Ranking antibody variants against a Micromonospora flavin reductase

The site on this flavin reductase posed a mixed chemical problem: a largely helical surface of methionine, alanine and leucine lay beside polar and charged groups. An antibody Fv had to cover the greasy part without stranding those groups away from water. All structures and changes in binding below came from computation, with nothing measured.

Target: MSVPDHGIRLRRSPYRRVSREHVAARPSWRCRVCGAPWPCSPARLALLTEYRGHRTNLLMYLAALMLEAAGQLPPTAAPTLATRFLTWARRPSSPDWHP

Starting Fv: VH: EVQLVESGGGLVQPGGSLRLSCAASGFTISLGFYNWVRQAPGKGLEWVGEILAFLDYDTTHYAESVKGRFTISRDDSKNSLYLQMNSLKTEDTAVYYCARYNVSPRSSGGFHSYMDPWGQGTTVTVSS VL: DIVMTQTPLSLSVTPGQPASISCKSSQSLLFRGRFSYLNWVLQKPGQSPQRLIYEASNRDSGVPDRFSGSGSGTDFTLKISRVEAEDVGVYYCMQGFDFTTFGQGTKLEIK

Predicted structure:
């Protein structure tokens, strides 16, 4: 499938980005384990742990997933996506947050 | 068609300033990752810096050779990126490209990335 | 800074013959033991750079299968199984692991 896009082609994976159990179902983007909108609290903690010291890479990864979700969720979800996918990951944590 | 078009190059004296523009079409720049890359005459490609745009938030990073002299910015209303170059030196003479840095999530976590599209380039000449 | 070193810097090849370009990084480009942030870019004469290979071995859309990339960590290779006239230009390896740096470039010419 080849479409004009924002330069990001999105695919999901359970490996190393979240725990094996807390991953997003498509196209609903709800957690397959707890049913909460993904990323759920357990997924967020797993991602912050996995990307410790690599916060910019985490933000790039989440932005790519947000673009996938924007294409699958109803248009009414669009105003909430930045808060849902990105805002919680911007938080300053340590001197190694920036690459 | 997805495009980046640079403009604003020209002749400038050492110590002078110049602002380059990079106009995007076929996509919006507000969520994306962009680089400035330069090529001195007869030389290879040299990374100048990046802007990582996350909607209302961005981060910039610069090569050591330009840090403190060059600034990357964006204007979403004009769908454009800018490279402000101050305190120019003769070694800044180059063709300057802007390029989009694509990110694609991997099935095993993480992401892979590559640069496409590249602009056509704009020439900056710094000489007395 | 991660330094990228290409060899050779110049390559002259008879059409139809293979070509091989080496790229070595001063630090491992592996993230989490699996992902090599190494790309190959081609700049044809008079043109802006264009993508070829991403993540060491994945050909970009429209790149002929005579191009192949290999390697992991610090040592990477670009191979062209059968060089054609349209392949002339300068080939750069590029790391995206810690910001971006380019190798010096390898100029490919047809003899």
């Amino acid at each position: 499938m080849s479409v004009p896009d924002h330069g990001i082609r999105l695919r999901r994976s359970p490996y190393r980005r979240v725990s094996r159990e807390h991953v997003a179902a498509r196209p609903s983007w709800r957690c397959r384990v707890c049913g909460a909108p993904w990323p759920c609290s357990p997924a967020r903690l797993a991602l912050l742990t996995e990307y410790r010291g690599h916060r910019t890479n985490l933000l790039m990864y989440l932005a790519a997933l947000m673009l996938e979700a924007a294409g699958q969720l109803p248009p009414t979800a669009a105003p909430t996506l930045a808060t849902r996918f990105l805002t919680w990951a911007r938080r300053p944590s340590s001197p190694d947050w920036h690459p | 068609e997805v495009q980046l078009v640079e403009s604003g190059g020209g002749l400038v004296q050492p110590g002078g300033s110049l602002r380059l523009s990079c106009a995007a079409s076929g996509f919006t720049i507000s969520l994306g990752f962009y680089n400035w890359v330069r090529q001195a005459p007869g030389k290879g490609l040299e990374w100048v810096g990046e802007i990582l745009a996350f909607l209302d938030y961005d981060t910039t990073h610069y090569a050591e050779s330009v840090k403190g002299r060059f600034t990357i910015s964006r204007d979403d209303s004009k769908n454009s990126l800018y490279l402000q170059m101050n305190s120019l030196k003769t070694e800044d003479t180059a063709v300057y490209y802007c390029a989009r840095y694509n990110v694609s999530p991997r099935s095993s976590g993480g992401f892979h990335s590559y640069m496409d599209p590249w602009g056509q380039g704009t020439t900056v000449t710094v000489s007395s | 800074d991660i330094v990228m070193t290409q060899t050779p810097l110049s390559l002259s090849v008879t059409p139809g013959q293979p070509a091989s370009i080496s790229c070595k990084s001063s630090q491992s480009l592996l993230f989490r033991g699996r992902f090599s942030y190494l790309n190959w870019v081609l700049q044809k004469p008079g043109q802006s750079p264009q993508r070829l290979i991403y993540e060491a071995s994945n050909r970009d859309s429209g790149v002929p299968d005579r191009f192949s990339g290999s390697g992991s960590g610090t040592d990477f290779t670009l191979k062209i199984s059968r060089v054609e006239a349209e392949d002339v230009g300068v080939y750069y390896c590029m790391q995206g692991f810690d910001f971006t740096t380019f190798g010096q470039g390898t100029k490919l010419e047809i003899k």

H: and L: mark the heavy and light chains, and target residues have no prefix. Numbering is sequential along each chain.

1. The first round made H:S107G + H:F111Y in the starting design, the initial reference. H:Ser107 had grazed Tyr15, and H:Phe111 had lain against Asn57, Met60 and Tyr61. With these replacements, the target was predicted to be held more weakly. H:Tyr111 kept those neighbours and hydrogen-bonded to Asn57, but the pose shifted. Burying a hydroxyl may have cost more than the bond repaid.

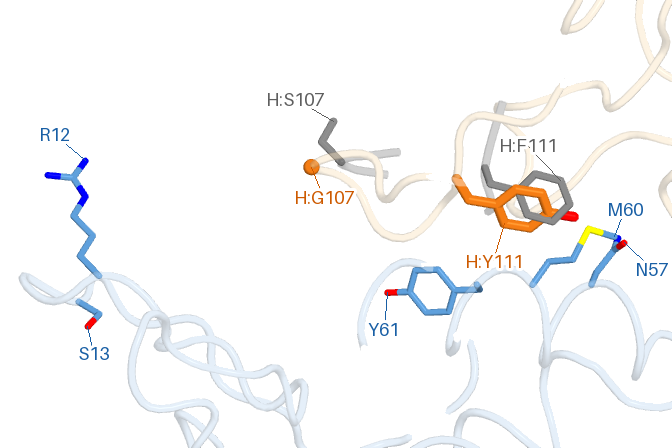
H:F111Y + H:S107G near Asn57, Met60 and Tyr61, with old side chains gray, new ones orange and target residues blue. The close-ups each come from a single predicted structure, whose polar contacts are dashed; a bond that most other predictions lack is treated as absent in the text.

2. Before H:D56L + H:N102S + H:P105L, H:Asp56 had paired with Arg90, H:Asn102 had no steady partner, and H:Pro105 had touched Tyr61, Ala64 and Leu65. The variant was expected to bind about equally, so the reference stayed. The salt bridge vanished while H:Leu105 reached Arg9 and Leu10 in a shifted pose, perhaps an even trade.

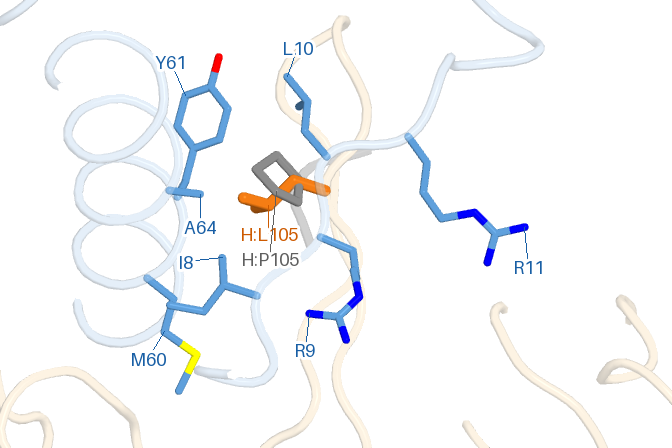
H:P105L near Arg9, Leu10, Tyr61 and Ala64.

3. H:S108Y + L:R32H + L:D98A changed a serine against Tyr15, an arginine skimming Glu50 and Tyr51, and an unengaged aspartate. Predicted recognition was better, and this became the reference. The pose moved, L:His32 hydrogen-bonded to the Glu50 backbone, and H:Tyr108 brushed Glu50. Removing a carboxylate may also have helped, but no replacement was isolated.

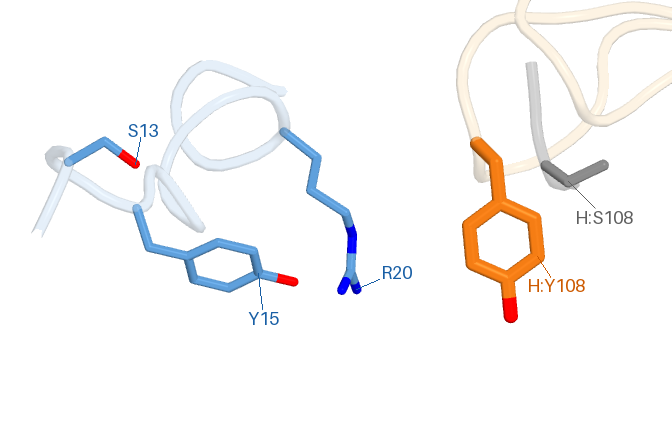
H:S108Y near Ser13, Tyr15 and Arg20.

4. H:L55Y + H:Y101R replaced residues touching Met66 and Met60, respectively. The variant was a stronger predicted binder and was carried forward. H:Tyr55 met Ala78, while H:Arg101 stayed on Met60. The Fv resettled with H:Phe33 on Ala63 and Leu67 and H:Leu52 on Ala63, possibly covering the nonpolar surface better.

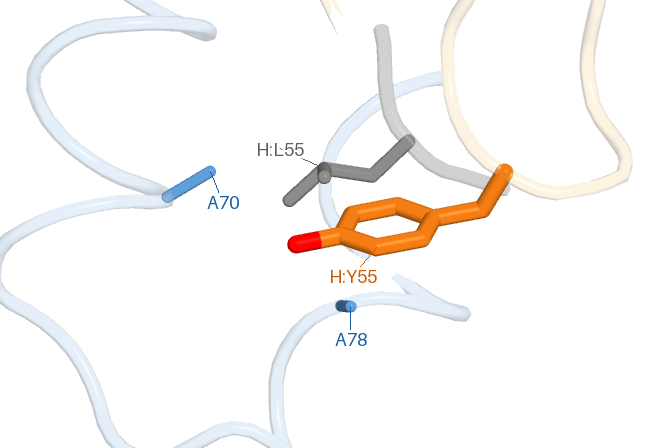
H:L55Y near Ala70 and Ala78, with the old binder overlaid on the new pose.

5. H:F54L + H:Y55P + H:Y108G came next. H:Phe54 had covered Met66, Leu67, Ala70 and Leu81, H:Tyr55 had touched Ala78, and the H:Tyr108 backbone had bonded to Arg20. The model held the target more weakly, and the reference stood. H:Pro55 kept Ala78, but the Arg20 bond went and H:Leu54 reached only Met66 and Leu67, suggesting leucine was too small.

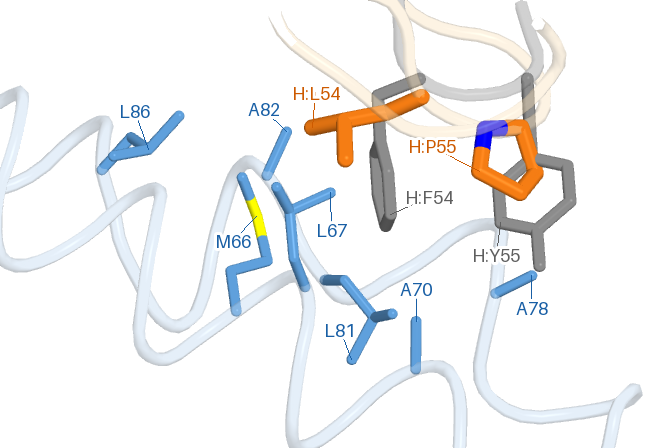
H:F54L + H:Y55P near Met66, Leu67, Ala78 and Leu81.

6. H:F54Q + L:Y37H altered that same phenylalanine and a tyrosine hydrogen-bonded to Asn57. This variant was expected to bind far worse. In a shifted pose, H:Gln54 bonded to Arg90 and L:His37 had no steady partner. Leaving the hydrophobic patch and releasing Asn57 probably both hurt.

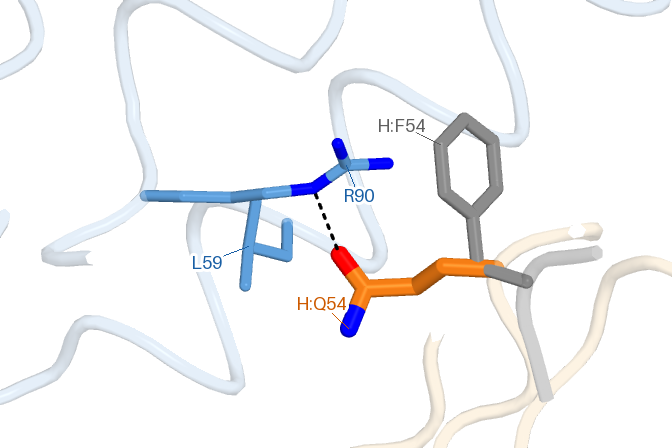
H:F54Q near Leu59 and Arg90, with the old binder overlaid on the new pose.

7. H:A53V + L:F31Y + L:F97I changed an alanine grazing Leu67, a ring on Tyr51, and a ring on His54 and Asn57. Computed recognition was far poorer. L:Tyr31 gained hydrogen bonds to Glu50 and Tyr51, but L:Ile97 lost His54 and the backbone bond to Asn57, and L:Tyr37 slipped off Asn57. The new bonds apparently could not compensate.

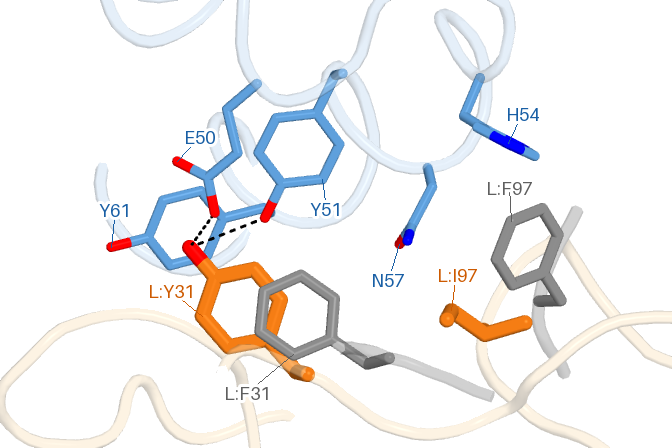
L:F31Y + L:F97I near Glu50, Tyr51, His54 and Asn57.

8. Before H:D58Q + H:G109L + L:H32R, H:Asp58 had been unengaged, H:Gly109 had skimmed Arg20, Tyr51 and Tyr61, and L:His32 had bonded to Glu50. The variant was a weaker predicted binder than the reference. L:Arg32 formed a salt bridge with Glu50, which H:Leu109 also touched, while L:Tyr37 lost its packing against Asn57. Leucine may have constrained a loop suited to glycine.

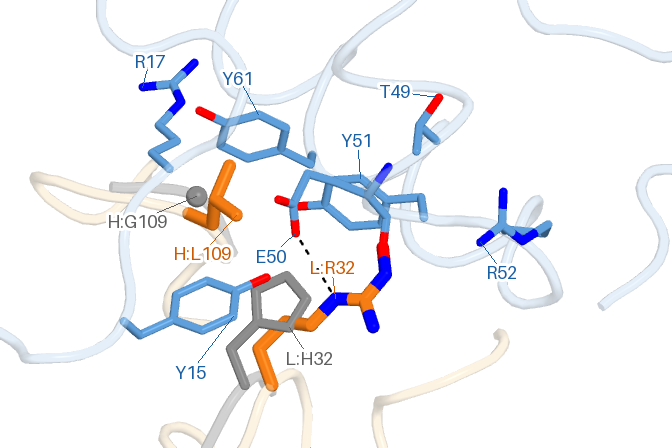
L:H32R + H:G109L near Glu50, Tyr51 and Tyr61.

9. H:F33K + H:S104R + H:G110A replaced the ring on Ala63 and Leu67, a serine brushing Ala64, and a glycine whose backbone bonded to Tyr51. The predicted hold was far weaker. No reliable pose emerged to explain why, although putting charge against nonpolar side chains is generally costly.

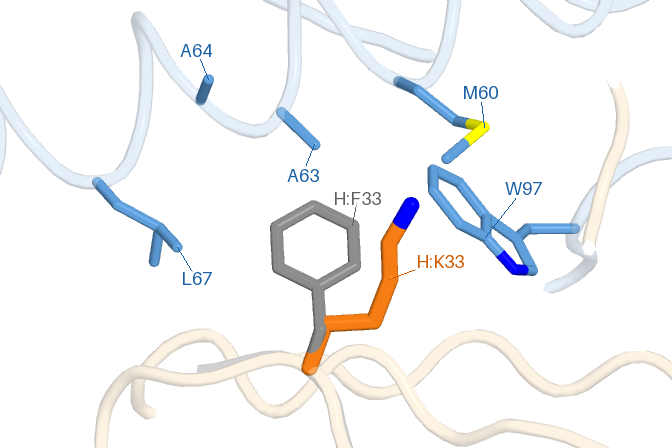
H:F33K overlaid on the earlier pose, near Ala63 and Leu67.

10. H:F33E + H:F111P + L:F97Y exchanged three rings, which had covered Ala63 and Leu67, Met60 and Tyr61, and His54 and Asn57. The variant was predicted to bind far worse. Its placement was too uncertain to read contacts from, but losing two hydrophobic anchors was a plausible cause.

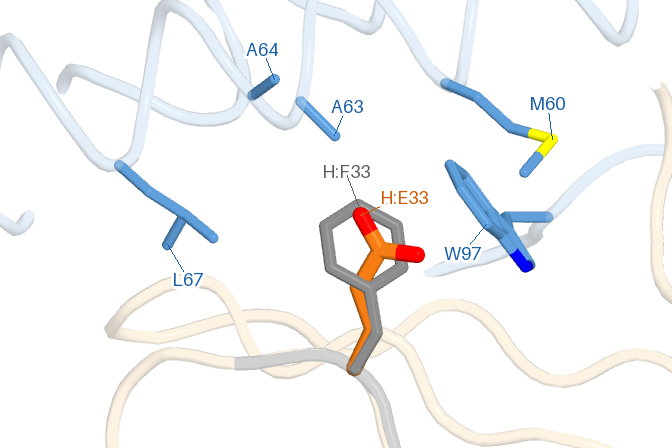
H:F33E overlaid on the earlier pose, near Ala63 and Leu67.

11. H:Y108L + L:F97R + L:F99T involved the tyrosine bonded to Arg20, the ring on His54 and Asn57, and a ring on Thr56. Modelled recognition was much poorer. The pose shifted and L:Arg97 bonded to His54 but left Asn57, while the other two lost their partners. Reduced aromatic packing probably contributed.

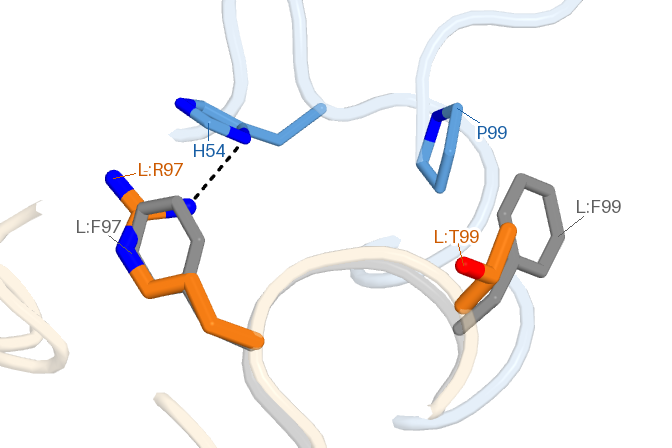
L:F97R + L:F99T near His54 and Pro99, with the old binder overlaid on the new pose.

12. L:R34F + L:G96A + L:F99L changed an unengaged arginine, a glycine grazing Met60, and the ring on Thr56. This was a far weaker predicted binder. All three new residues made only glancing contacts, H:Gly110 lost its Tyr51 bond, and L:Tyr37 lost its Asn57 packing. Reshaping CDR-L3 may have unseated neighbouring loops.

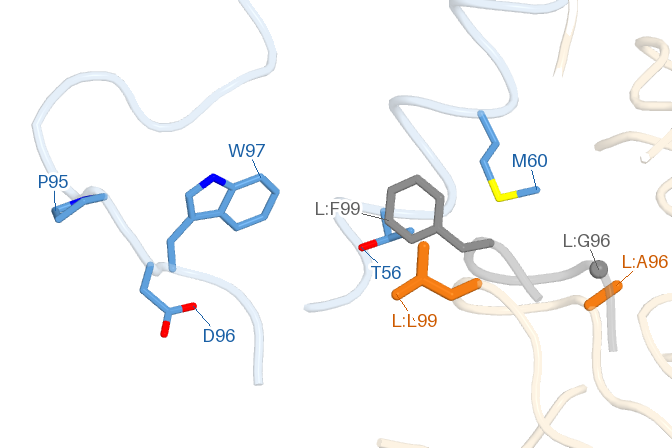
L:F99L + L:G96A near Thr56, Met60 and Trp97.

13. In H:D56L + H:Y108G + L:T100P, only the tyrosine had had a steady partner, Arg20. The target was expected to be held much more weakly. None of the new residues engaged it, and the Tyr51 bond and L:Tyr37 packing disappeared again. Glycine and proline could have altered the loop conformations.

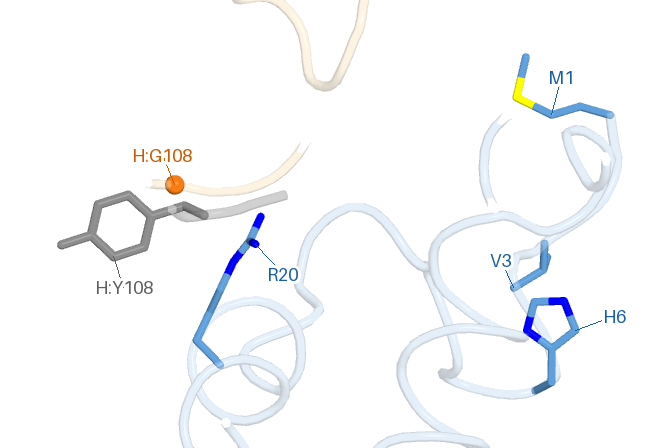
H:Y108G near His6 and Arg20.

14. H:L31R + H:Y55G + H:Y57H replaced residues resting on Leu67, Ala78 and Ala82, respectively. The variant was predicted to bind better and became the reference. H:Arg31 spanned Leu67 and Ala70, while H:Gly55 and H:His57 made no steady contact. Arginine's reach may have helped, but the contacts did not fully explain the gain.

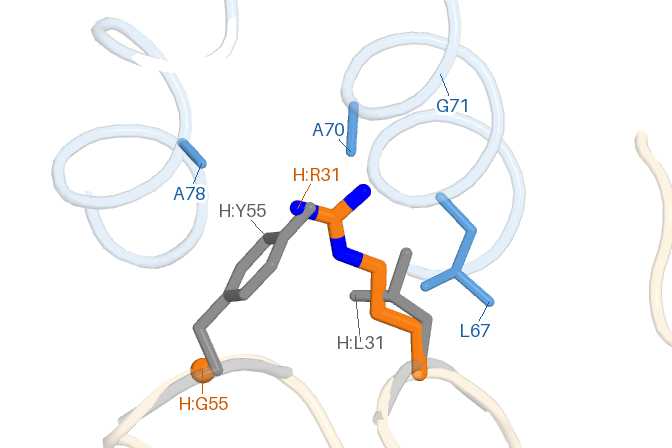
H:L31R + H:Y55G near Leu67, Ala70 and Ala78.

15. H:D58Q + L:H32R changed an aspartate now brushing His98 and Pro99, and the histidine bonded to Glu50. Predicted recognition was about the same, so the reference stayed. L:Arg32 formed a salt bridge with Glu50, apparently a comparable interaction. This pointed to H:G109L as the liability in round 8, although the backgrounds differed.

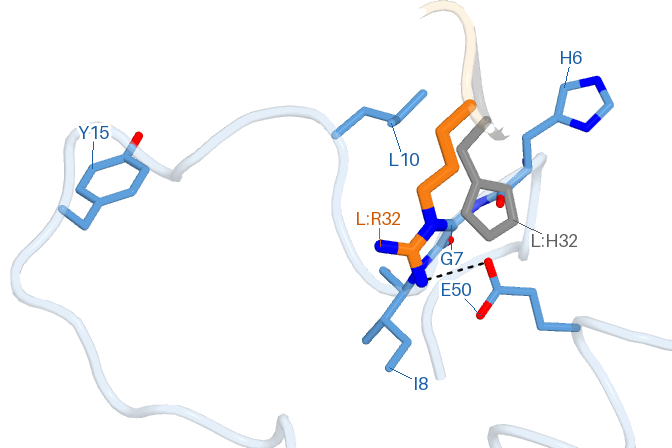
L:H32R near Tyr15 and Glu50.

The best design came from round 14 and also carried rounds 3 and 4, with H:Gly55 superseding H:Tyr55. It was predicted to bind far better than the start, with a confidently modelled interface.

Final Fv: VH: EVQLVESGGGLVQPGGSLRLSCAASGFTISRGFYNWVRQAPGKGLEWVGEILAFGDHDTTHYAESVKGRFTISRDDSKNSLYLQMNSLKTEDTAVYYCARRNVSPRSYGGFHSYMDPWGQGTTVTVSS VL: DIVMTQTPLSLSVTPGQPASISCKSSQSLLFHGRFSYLNWVLQKPGQSPQRLIYEASNRDSGVPDRFSGSGSGTDFTLKISRVEAEDVGVYYCMQGFAFTTFGQGTKLEIK

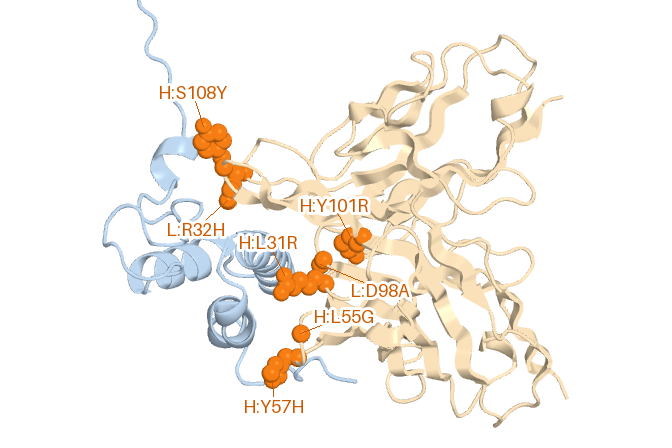
The final complex, with the target pale blue, the binder pale orange and side chains differing from the start as orange spheres.

Overall, the predictions favored phenylalanines on the hydrophobic surface: H:Phe33 on Ala63 and Leu67, H:Phe54 across Met66, Leu67, Ala70 and Leu81, and H:Phe111 on Met60 and Tyr61. The long side chains of H:Arg31 and H:Arg101 fitted alongside. At the polar end they favored aromatic L:Tyr37, L:Phe97 and L:Phe99 around His54, Thr56 and Asn57, with either L:His32 or L:Arg32 facing Glu50. Since replacements came in groups, the individual warnings remain inferences: avoid shrinking those rings or making them more polar, enlarging H:Gly109 or H:Gly110, removing H:Tyr108, or trading established packing for extra hydrogen bonds.